# A minibinder against archaeal cytidylate kinase

The starting design was a 63-residue minibinder that lay against an archaeal cytidylate kinase with its first helix and third strand. All structures and binding effects described here were computed, not measured in a laboratory.

Target sequence: MKKIIICISGLPGCGKSTVAKKLAKKYGLRYVSGGEALKELALEAGFSISGEDWWETEEGMRFLNKRMEDPSFDKKVDEKLIEIAKEGNVVLDSWTMPWLLDEGFKIWLDASLEVRASRAAKRDNISLEEAKRLIKEREEKTKEIYRKLYGFNLGEDFSPFHIILDTNKLDADEVFKTLCLVIDRMVLKHDT

Starting binder sequence: MIKKIEELAKEVMKAIISVVYGDVTDLSDINIEIEEHENTVIYYFYPKNGSKDDRFKIGVKKP

Structure prediction before any mutation:
């Protein structure tokens, strides 16, 4: 019996967590998030954790700056995710696993800054201008962390991804249904 | 094979064509441009009566 590993990645505001959870439920797979594992380490390090928008808060940005100074946070999370992936039957909501795993089906959800900022502004009840600024700062710092730590350019190099899906004109349910078609064809469907 | 990944990209586009482009319901009304990279093929779709600025992309890893 083949064990299933699906990796979902995309820049902040692309909607990957919502879609990843739906895919995990659809296919009976475990949902695992690198972002949630990082929050656990932030809590242990004395940071306050609140809400889904925590990463764009002052406290979340303070932790992001800490991660830039201390690579052990990201290394520890990524090592944990690699161990979980060995068990298989998992959807990994992660920026790094597409690069760090030799196995799995790797999905990039593509969305422009404008679309991602619009989604974040609506979710967090903030202006579009403020959402753009926060997302740009977060993604620039995150890209630098992974460039230094692992040598890849998040959001610029797509070489490990089996599929890149433009989501700019799709809502979350439409993205989910599209990915189900892809997964059924590329991961699950065989003529036998 | 490149033909199998192109068929996948077209199948995906057909499944979402009316969502992306409204009244366009047939691939015959869609221009397809192919951008081949070392590891990936990117398929760009846009209406024949529109511009490339309204394009939609699907990237698929080469076998």
């Amino acid at each position: 019996m083949k064990k299933i590993i699906i990796c979902i990645s995309g820049l902040p505001g692309c909607g990957k967590s919502t879609v990843a959870k739906k895919l995990a439920k659809k296919y009976g797979l475990r949902y695992v998030s690198g972002g949630e594992a990082l929050k656990e380490l932030a809590l242990e390090a004395g940071f306050s954790i609140s809400g889904e928008d925590w990463w764009e808060t002052e406290e979340g940005m303070r932790f992001l700056n800490k991660r830039m100074e201390d690579p052990s946070f990201d290394k520890k999370v990524d090592e944990k995710l690699i161990e979980i992936a060995k068990e298989g039957n998992v959807v990994l909501d992660s920026w790094t696993m597409p690069w760090l795993l030799d196995e799995g089906f790797k999905i990039w959800l593509d969305a422009s800054l404008e679309v991602r900022a619009s989604r974040a502004a609506k979710r967090d009840n903030i202006s579009l201008e403020e959402a753009k600024r926060l997302i740009k700062e977060r993604e620039e710092k995150t890209k630098e962390i992974y460039r230094k730590l692992y040598g890849f350019n998040l959001g610029e190099d797509f070489s490990p991804f089996h599929i890149i899906l433009d989501t700019n004109k799709l809502d979350a349910d439409e993205v989910f249904k599209t990915l189900c078609l892809v997964i059924d064809r590329m991961v699950l469907k065989h003529d036998t | 094979m490149i033909k199998k990944i192109e068929e996948l990209a077209k199948e995906v586009m057909k499944a979402i064509i009316s969502v992306v482009y409204g009244d366009v319901t047939d691939l015959s009304d869609i221009n397809i441009e192919i951008e081949e990279h070392e590891n990936t093929v990117i398929y760009y779709f846009y209406p024949k009566n529109g511009s490339k600025d309204d394009r939609f992309k699907i990237g698929v890893k080469k076998p």

The binder's third strand paired with a target strand, with backbone hydrogen bonds from Lys57, Gly59 and Lys61 to target Asp166, Ile164 and His162. Its helix rested against a target helix running through Glu174, Leu181 and Met186. Binder Glu11, Asp54 and Lys57 formed salt bridges with target Arg185, Lys169 and Asp110. Each step was built on and compared with the reference, the best design up to that point.

## Step 1

Val12 to Phe, in the binder's helix, strongly disfavored predicted binding. Valine had only grazed the target, while the ring packed against target Ile163, Val182 and Met186. These added contacts did not explain the loss.

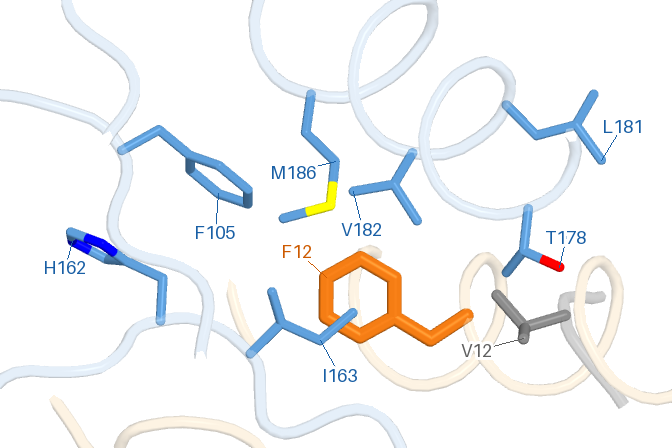
Val12 to Phe near target Ile163, Val182 and Met186, with the old side chain gray, the new one orange and target residues blue. These views use one predicted model apiece and draw its polar contacts as dashes; a bond that most other predictions lack is treated as absent in the text.

## Step 2

With Asp54 to Tyr, Phe56 to Ser, Ile58 to Val and Gly59 to Leu, the modelled hold on the target loosened greatly. No reliable pose emerged. The mutations removed the charge that had paired with target Lys169 and altered the pairing strand, but their effects could not be separated.

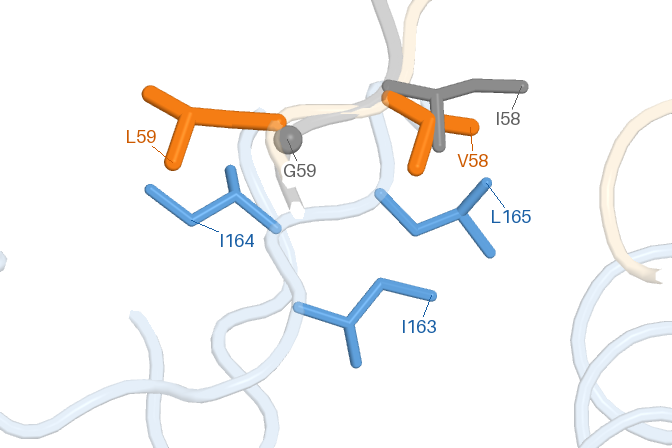
Gly59 to Leu and Ile58 to Val beside target Ile163, Ile164 and Leu165.

## Step 3

With Val20 to Glu, Tyr21 to Glu, Lys57 to Tyr and Lys61 to Gln applied, predicted binding was reduced. Neither new glutamate engaged the target. Tyr57 replaced the salt bridge to target Asp110 with a hydrogen bond, and Gln61 bonded to the backbone of target Ser159 but left Pro160. Binder Glu11 also lost its salt bridge, so weaker charge pairing may have contributed.

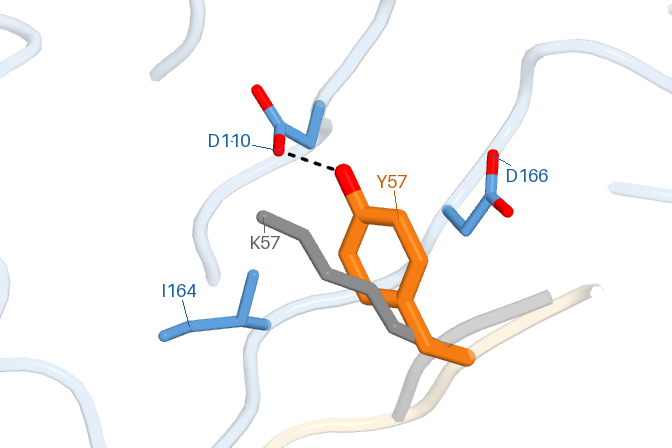
Lys57 to Tyr near target Asp110, Ile164 and Asp166.

## Step 4

When the binder carried Lys61 to Ser, its predicted affinity fell sharply. Serine kept the backbone bond to target His162 but no longer lay against Pro160 and Phe161. Lysine's long chain probably covered this loop in a way that a short one could not.

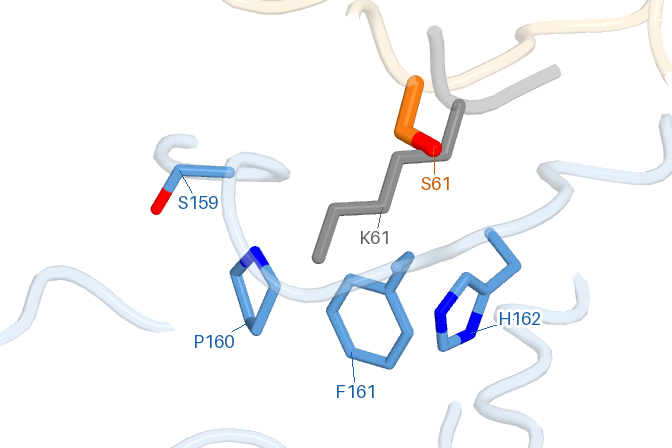
Lys61 to Ser beside target Pro160, Phe161 and His162.

## Step 5

The computed effect of Lys61 to Asp on binding was severely detrimental. The binder no longer settled into a dependable pose. Aspartate is short like serine and also reverses the charge, and either property could have mattered.

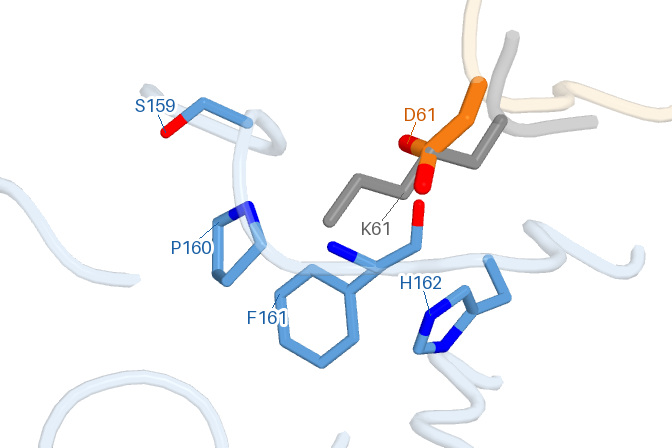
Lys61 to Asp with target residues Ser159 to His162.

## Step 6

Gly59 to Ala, in the pairing strand, heavily disfavored modelled binding. The backbone bond to target Ile164 survived and the new methyl group pressed against that residue, but binder Asn39 lost touch with target Ser159. Even a small side chain may have kept the two proteins from seating closely.

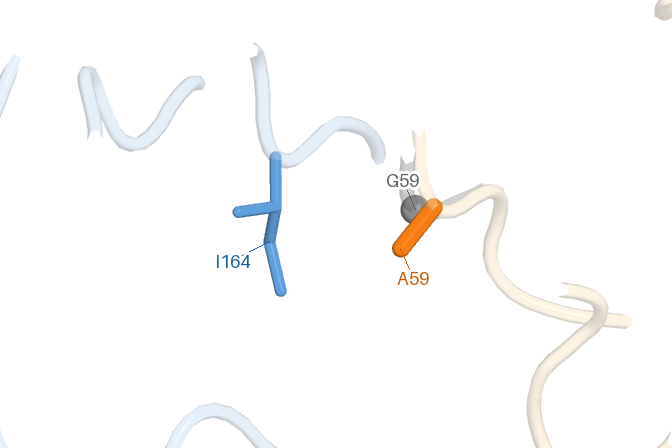
Gly59 to Ala next to target Ile164.

## Step 7

With Leu8 to Arg, Val19 to Met, Val20 to Ile and Lys61 to Phe, the predicted hold became much looser. Met19 stayed on target Glu174 and Ile20 settled against Leu170. However, Arg8 left the nonpolar target Met186 for Lys189, a like charge, and Phe61 gave up Pro160 and Phe161. Either exchange could have been costly.

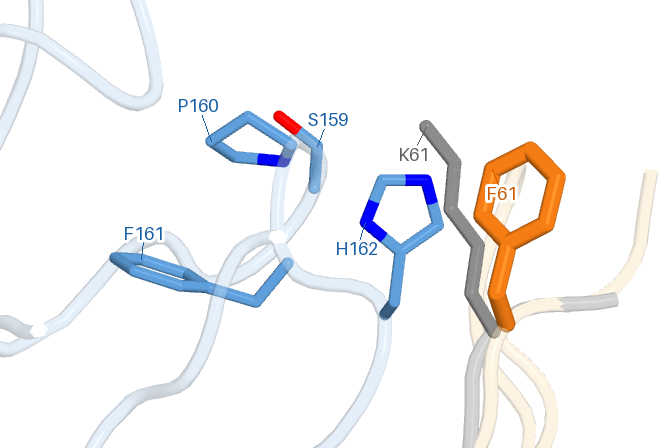
Lys61 to Phe near target Pro160, Phe161 and His162.

## Step 8

After Glu11 to Gln and Val60 to Ser, computed binding was greatly reduced. Gln11 left target Leu181 and held Arg185 by a hydrogen bond instead of a salt bridge. Ser60 bonded to the backbone of target His162, while the backbone of binder Lys61 switched from His162 to Phe161, suggesting disturbed strand pairing.

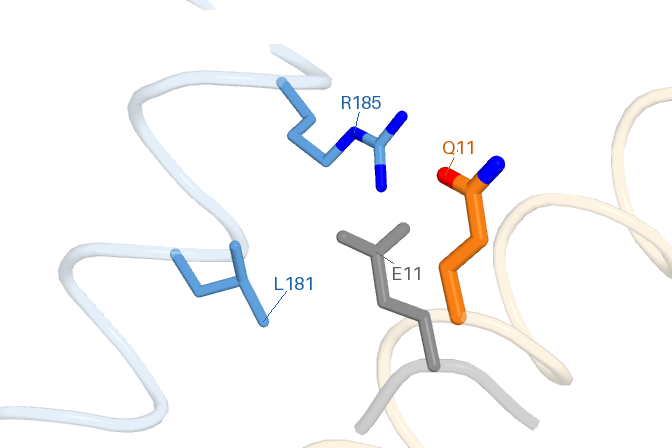
Glu11 to Gln beside target Leu181 and Arg185.

## Step 9

When the binder carried Leu8 to Tyr, Ile16 to Leu, Gly59 to Tyr and Lys61 to Thr, its expected affinity dropped steeply. The pose shifted. Tyr8 stayed on target Met186 and Leu16 added Leu165 and Thr178, but Tyr59 put bulk against Ile164, and Thr61 lost the backbone bond to His162. The strand mutations were plausible causes, given steps 4 and 6.

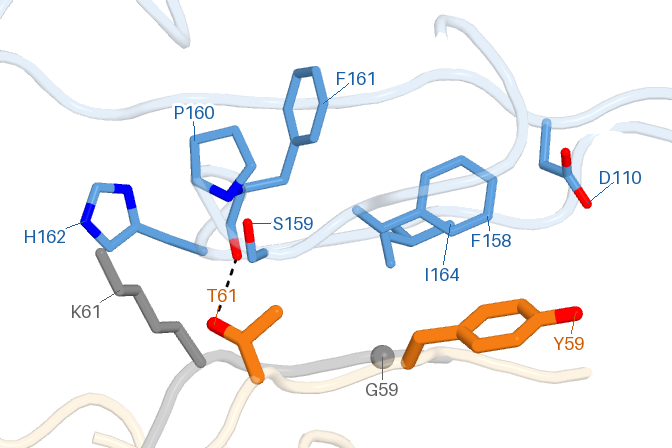
Lys61 to Thr and Gly59 to Tyr near target Phe161, His162 and Ile164.

## Step 10

The predicted effect of Ile16 to Val on binding was favorable. Valine kept the contact with target Leu170 and added Thr178, which binder Val12 now also reached. The smaller side chain may have let the helices nestle closer. This design became the reference.

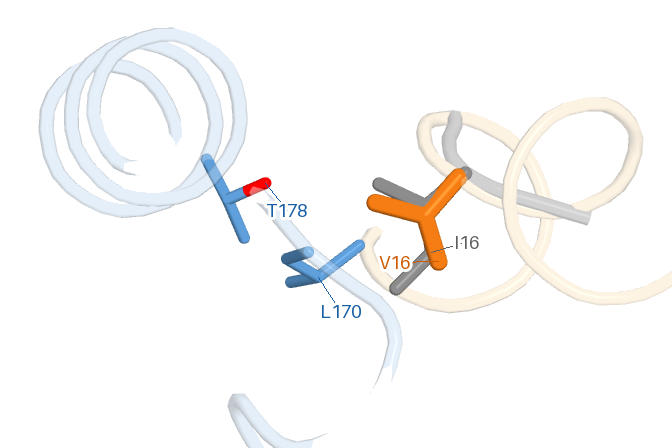
Ile16 to Val with target Leu170 and Thr178.

## Step 11

Asp53 to Glu, in a binder loop, had an essentially neutral influence on predicted binding. The charge was the same, and neither side chain touched the target consistently. The mutation was not kept.

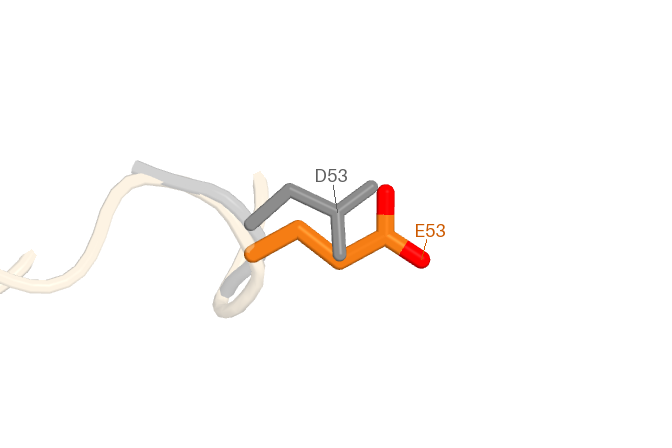
Asp53 to Glu, with no target residue close enough to draw.

## Step 12

With Leu8 to Trp and Arg55 to Leu, the computed hold loosened considerably. Trp8 reached target Ile163 as well as Met186, while Leu55 merely brushed the target. Binder Val16 and Val19 left target Leu170, and Val12 moved from Thr178 to Val182, so the large ring may have displaced the helix.

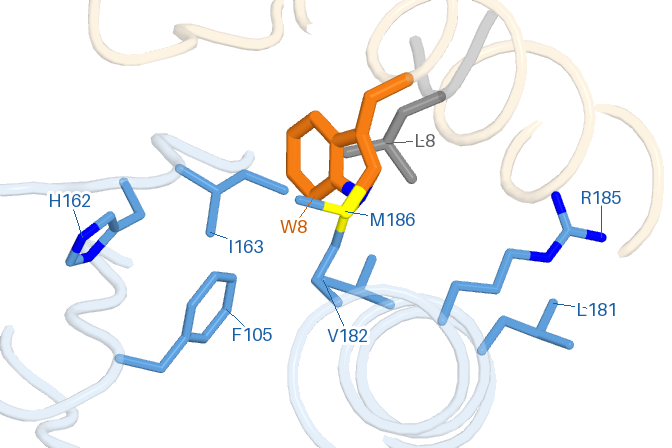
Leu8 to Trp near target Phe105, Ile163 and Met186.

## Step 13

With Glu11 to Gln, Val12 to Leu, Val20 to Ala and Gly59 to Arg applied, modelled binding was much reduced. In a shifted pose, Leu12 met target Ile163 and Val182, Ala20 lost Lys169, and Arg59 lay against Phe158 and Ile164. Binder positions 11 and 54 both lost their salt bridges. Crowding at position 59 was again a possible cause.

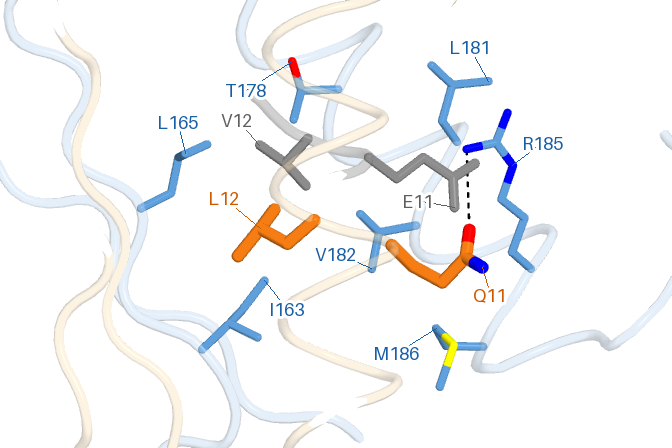
Val12 to Leu and Glu11 to Gln near target Ile163, Val182 and Arg185.

## Step 14

When the binder carried Lys3 to Phe, Glu11 to Val, Val12 to Phe and Thr40 to His, its predicted affinity rose. The pose shifted, and the binder's helix left target Leu170. Phe12 now lay between the target's strand (Ile163, Ile164, Leu165) and helix (Thr178, Val182), a largely nonpolar site suited to a ring. Phe3, where lysine had made no lasting contact, reached target Met186. Val11 gave up the salt bridge but packed against target Arg185 and Met186. On the second strand, His40 went beyond threonine's glancing contacts, lying against target Phe158, Ser159 and Ile164 and bonding to the Phe161 backbone.

Phe12 alone had scored poorly in step 1, so its fit probably depended on the surrounding changes, Val16 possibly among them. No single mutation could be credited, and all four entered the reference.

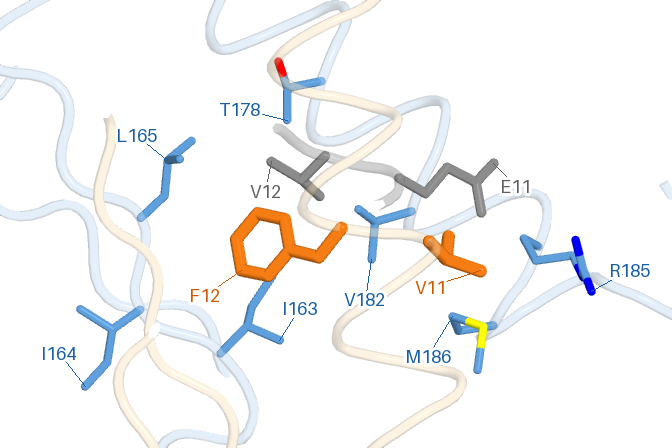
Val12 to Phe and Glu11 to Val with target Ile163, Leu165, Thr178, Val182, Arg185 and Met186.

## Step 15

The modelled effect of Phe12 to Arg, Asp54 to Tyr, Lys57 to Arg and Ile58 to Leu was highly detrimental. Arg57 gained salt bridges to target Asp110 and Asp166, Leu58 packed against Ile163 and Leu165, and Tyr54 made a backbone hydrogen bond with Lys169. However, the pose moved and Arg12 abandoned the ring's nonpolar site, a loss that probably outweighed those gains.

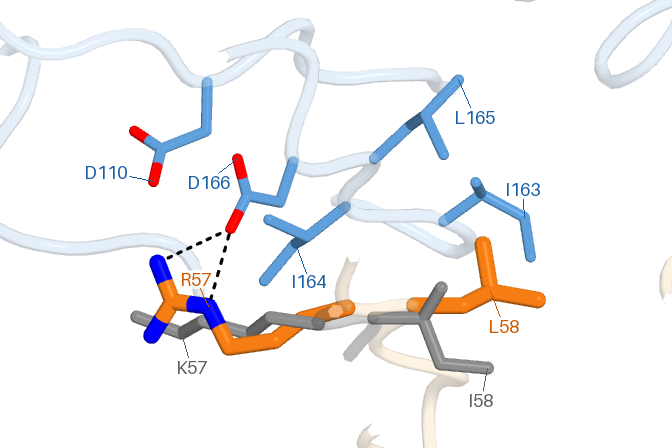
Lys57 to Arg and Ile58 to Leu near target Asp110, Ile163, Leu165 and Asp166.

## Step 16

Ile5 to Gln and Val24 to Asp, in the binder's helix and a loop, together favored predicted binding. Neither position held a steady target contact before or after, although binder Leu8 gained target Phe105 and His162. Polar residues may have suited these positions better, but the contacts did not establish why. Both entered the reference.

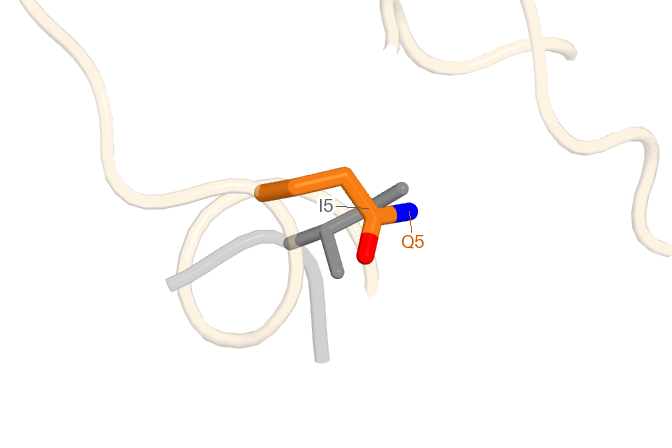
Ile5 to Gln, with no target residue near enough to show.

## Step 17

With Val19 to Ala, the predicted hold was about unchanged. Alanine kept target Glu174 and Lys177 and added Thr178, while binder Leu8 lost Phe105 and His162. The position appeared to tolerate either small side chain, and valine was retained.

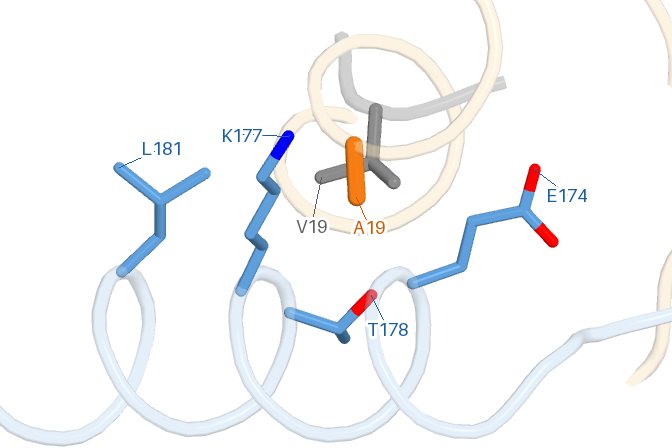
Val19 to Ala near target Glu174, Lys177 and Thr178.

## The final design

The best design came from step 16 and carried the mutations of steps 10, 14 and 16. It was predicted to bind far better than the start, with a confidently modelled interface.

Final binder sequence: MIFKQEELAKVFMKAVISVVYGDDTDLSDINIEIEEHENHVIYYFYPKNGSKDDRFKIGVKKP

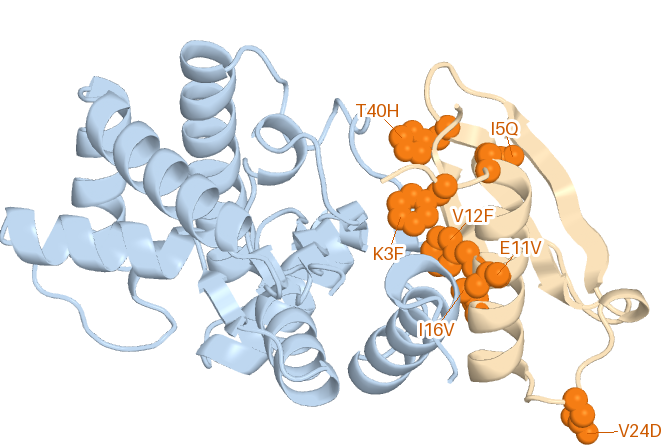
The final complex, with the target pale blue, the binder pale orange and side chains that differ from the start as orange spheres.

## What this target wants from a binder

The predictions favored a binder strand paired with target His162, Ile164 and Asp166 through positions 61, 59 and 57. They favored glycine at 59, where even alanine was costly, and lysine's long chain at 61 rather than serine or aspartate. His40 supported this edge against the target loop around Phe158.

Beside the strand, the predictions favored nonpolar packing: Phe3, Leu8 and Val11 around target Met186, Phe12 between the target's strand and helix, and valine rather than isoleucine at 16. Phe12 helped only as part of a group, and the starting salt bridges were absent from the best design. Polar residues were favored as a pair at 5 and 24, away from the target.

The modelled outcomes argued against any of the tested side chains at 59, shortening position 61, and, less certainly, charge at 8 or 12 and larger rings at 8. Extra contacts alone were no guarantee of better predicted binding.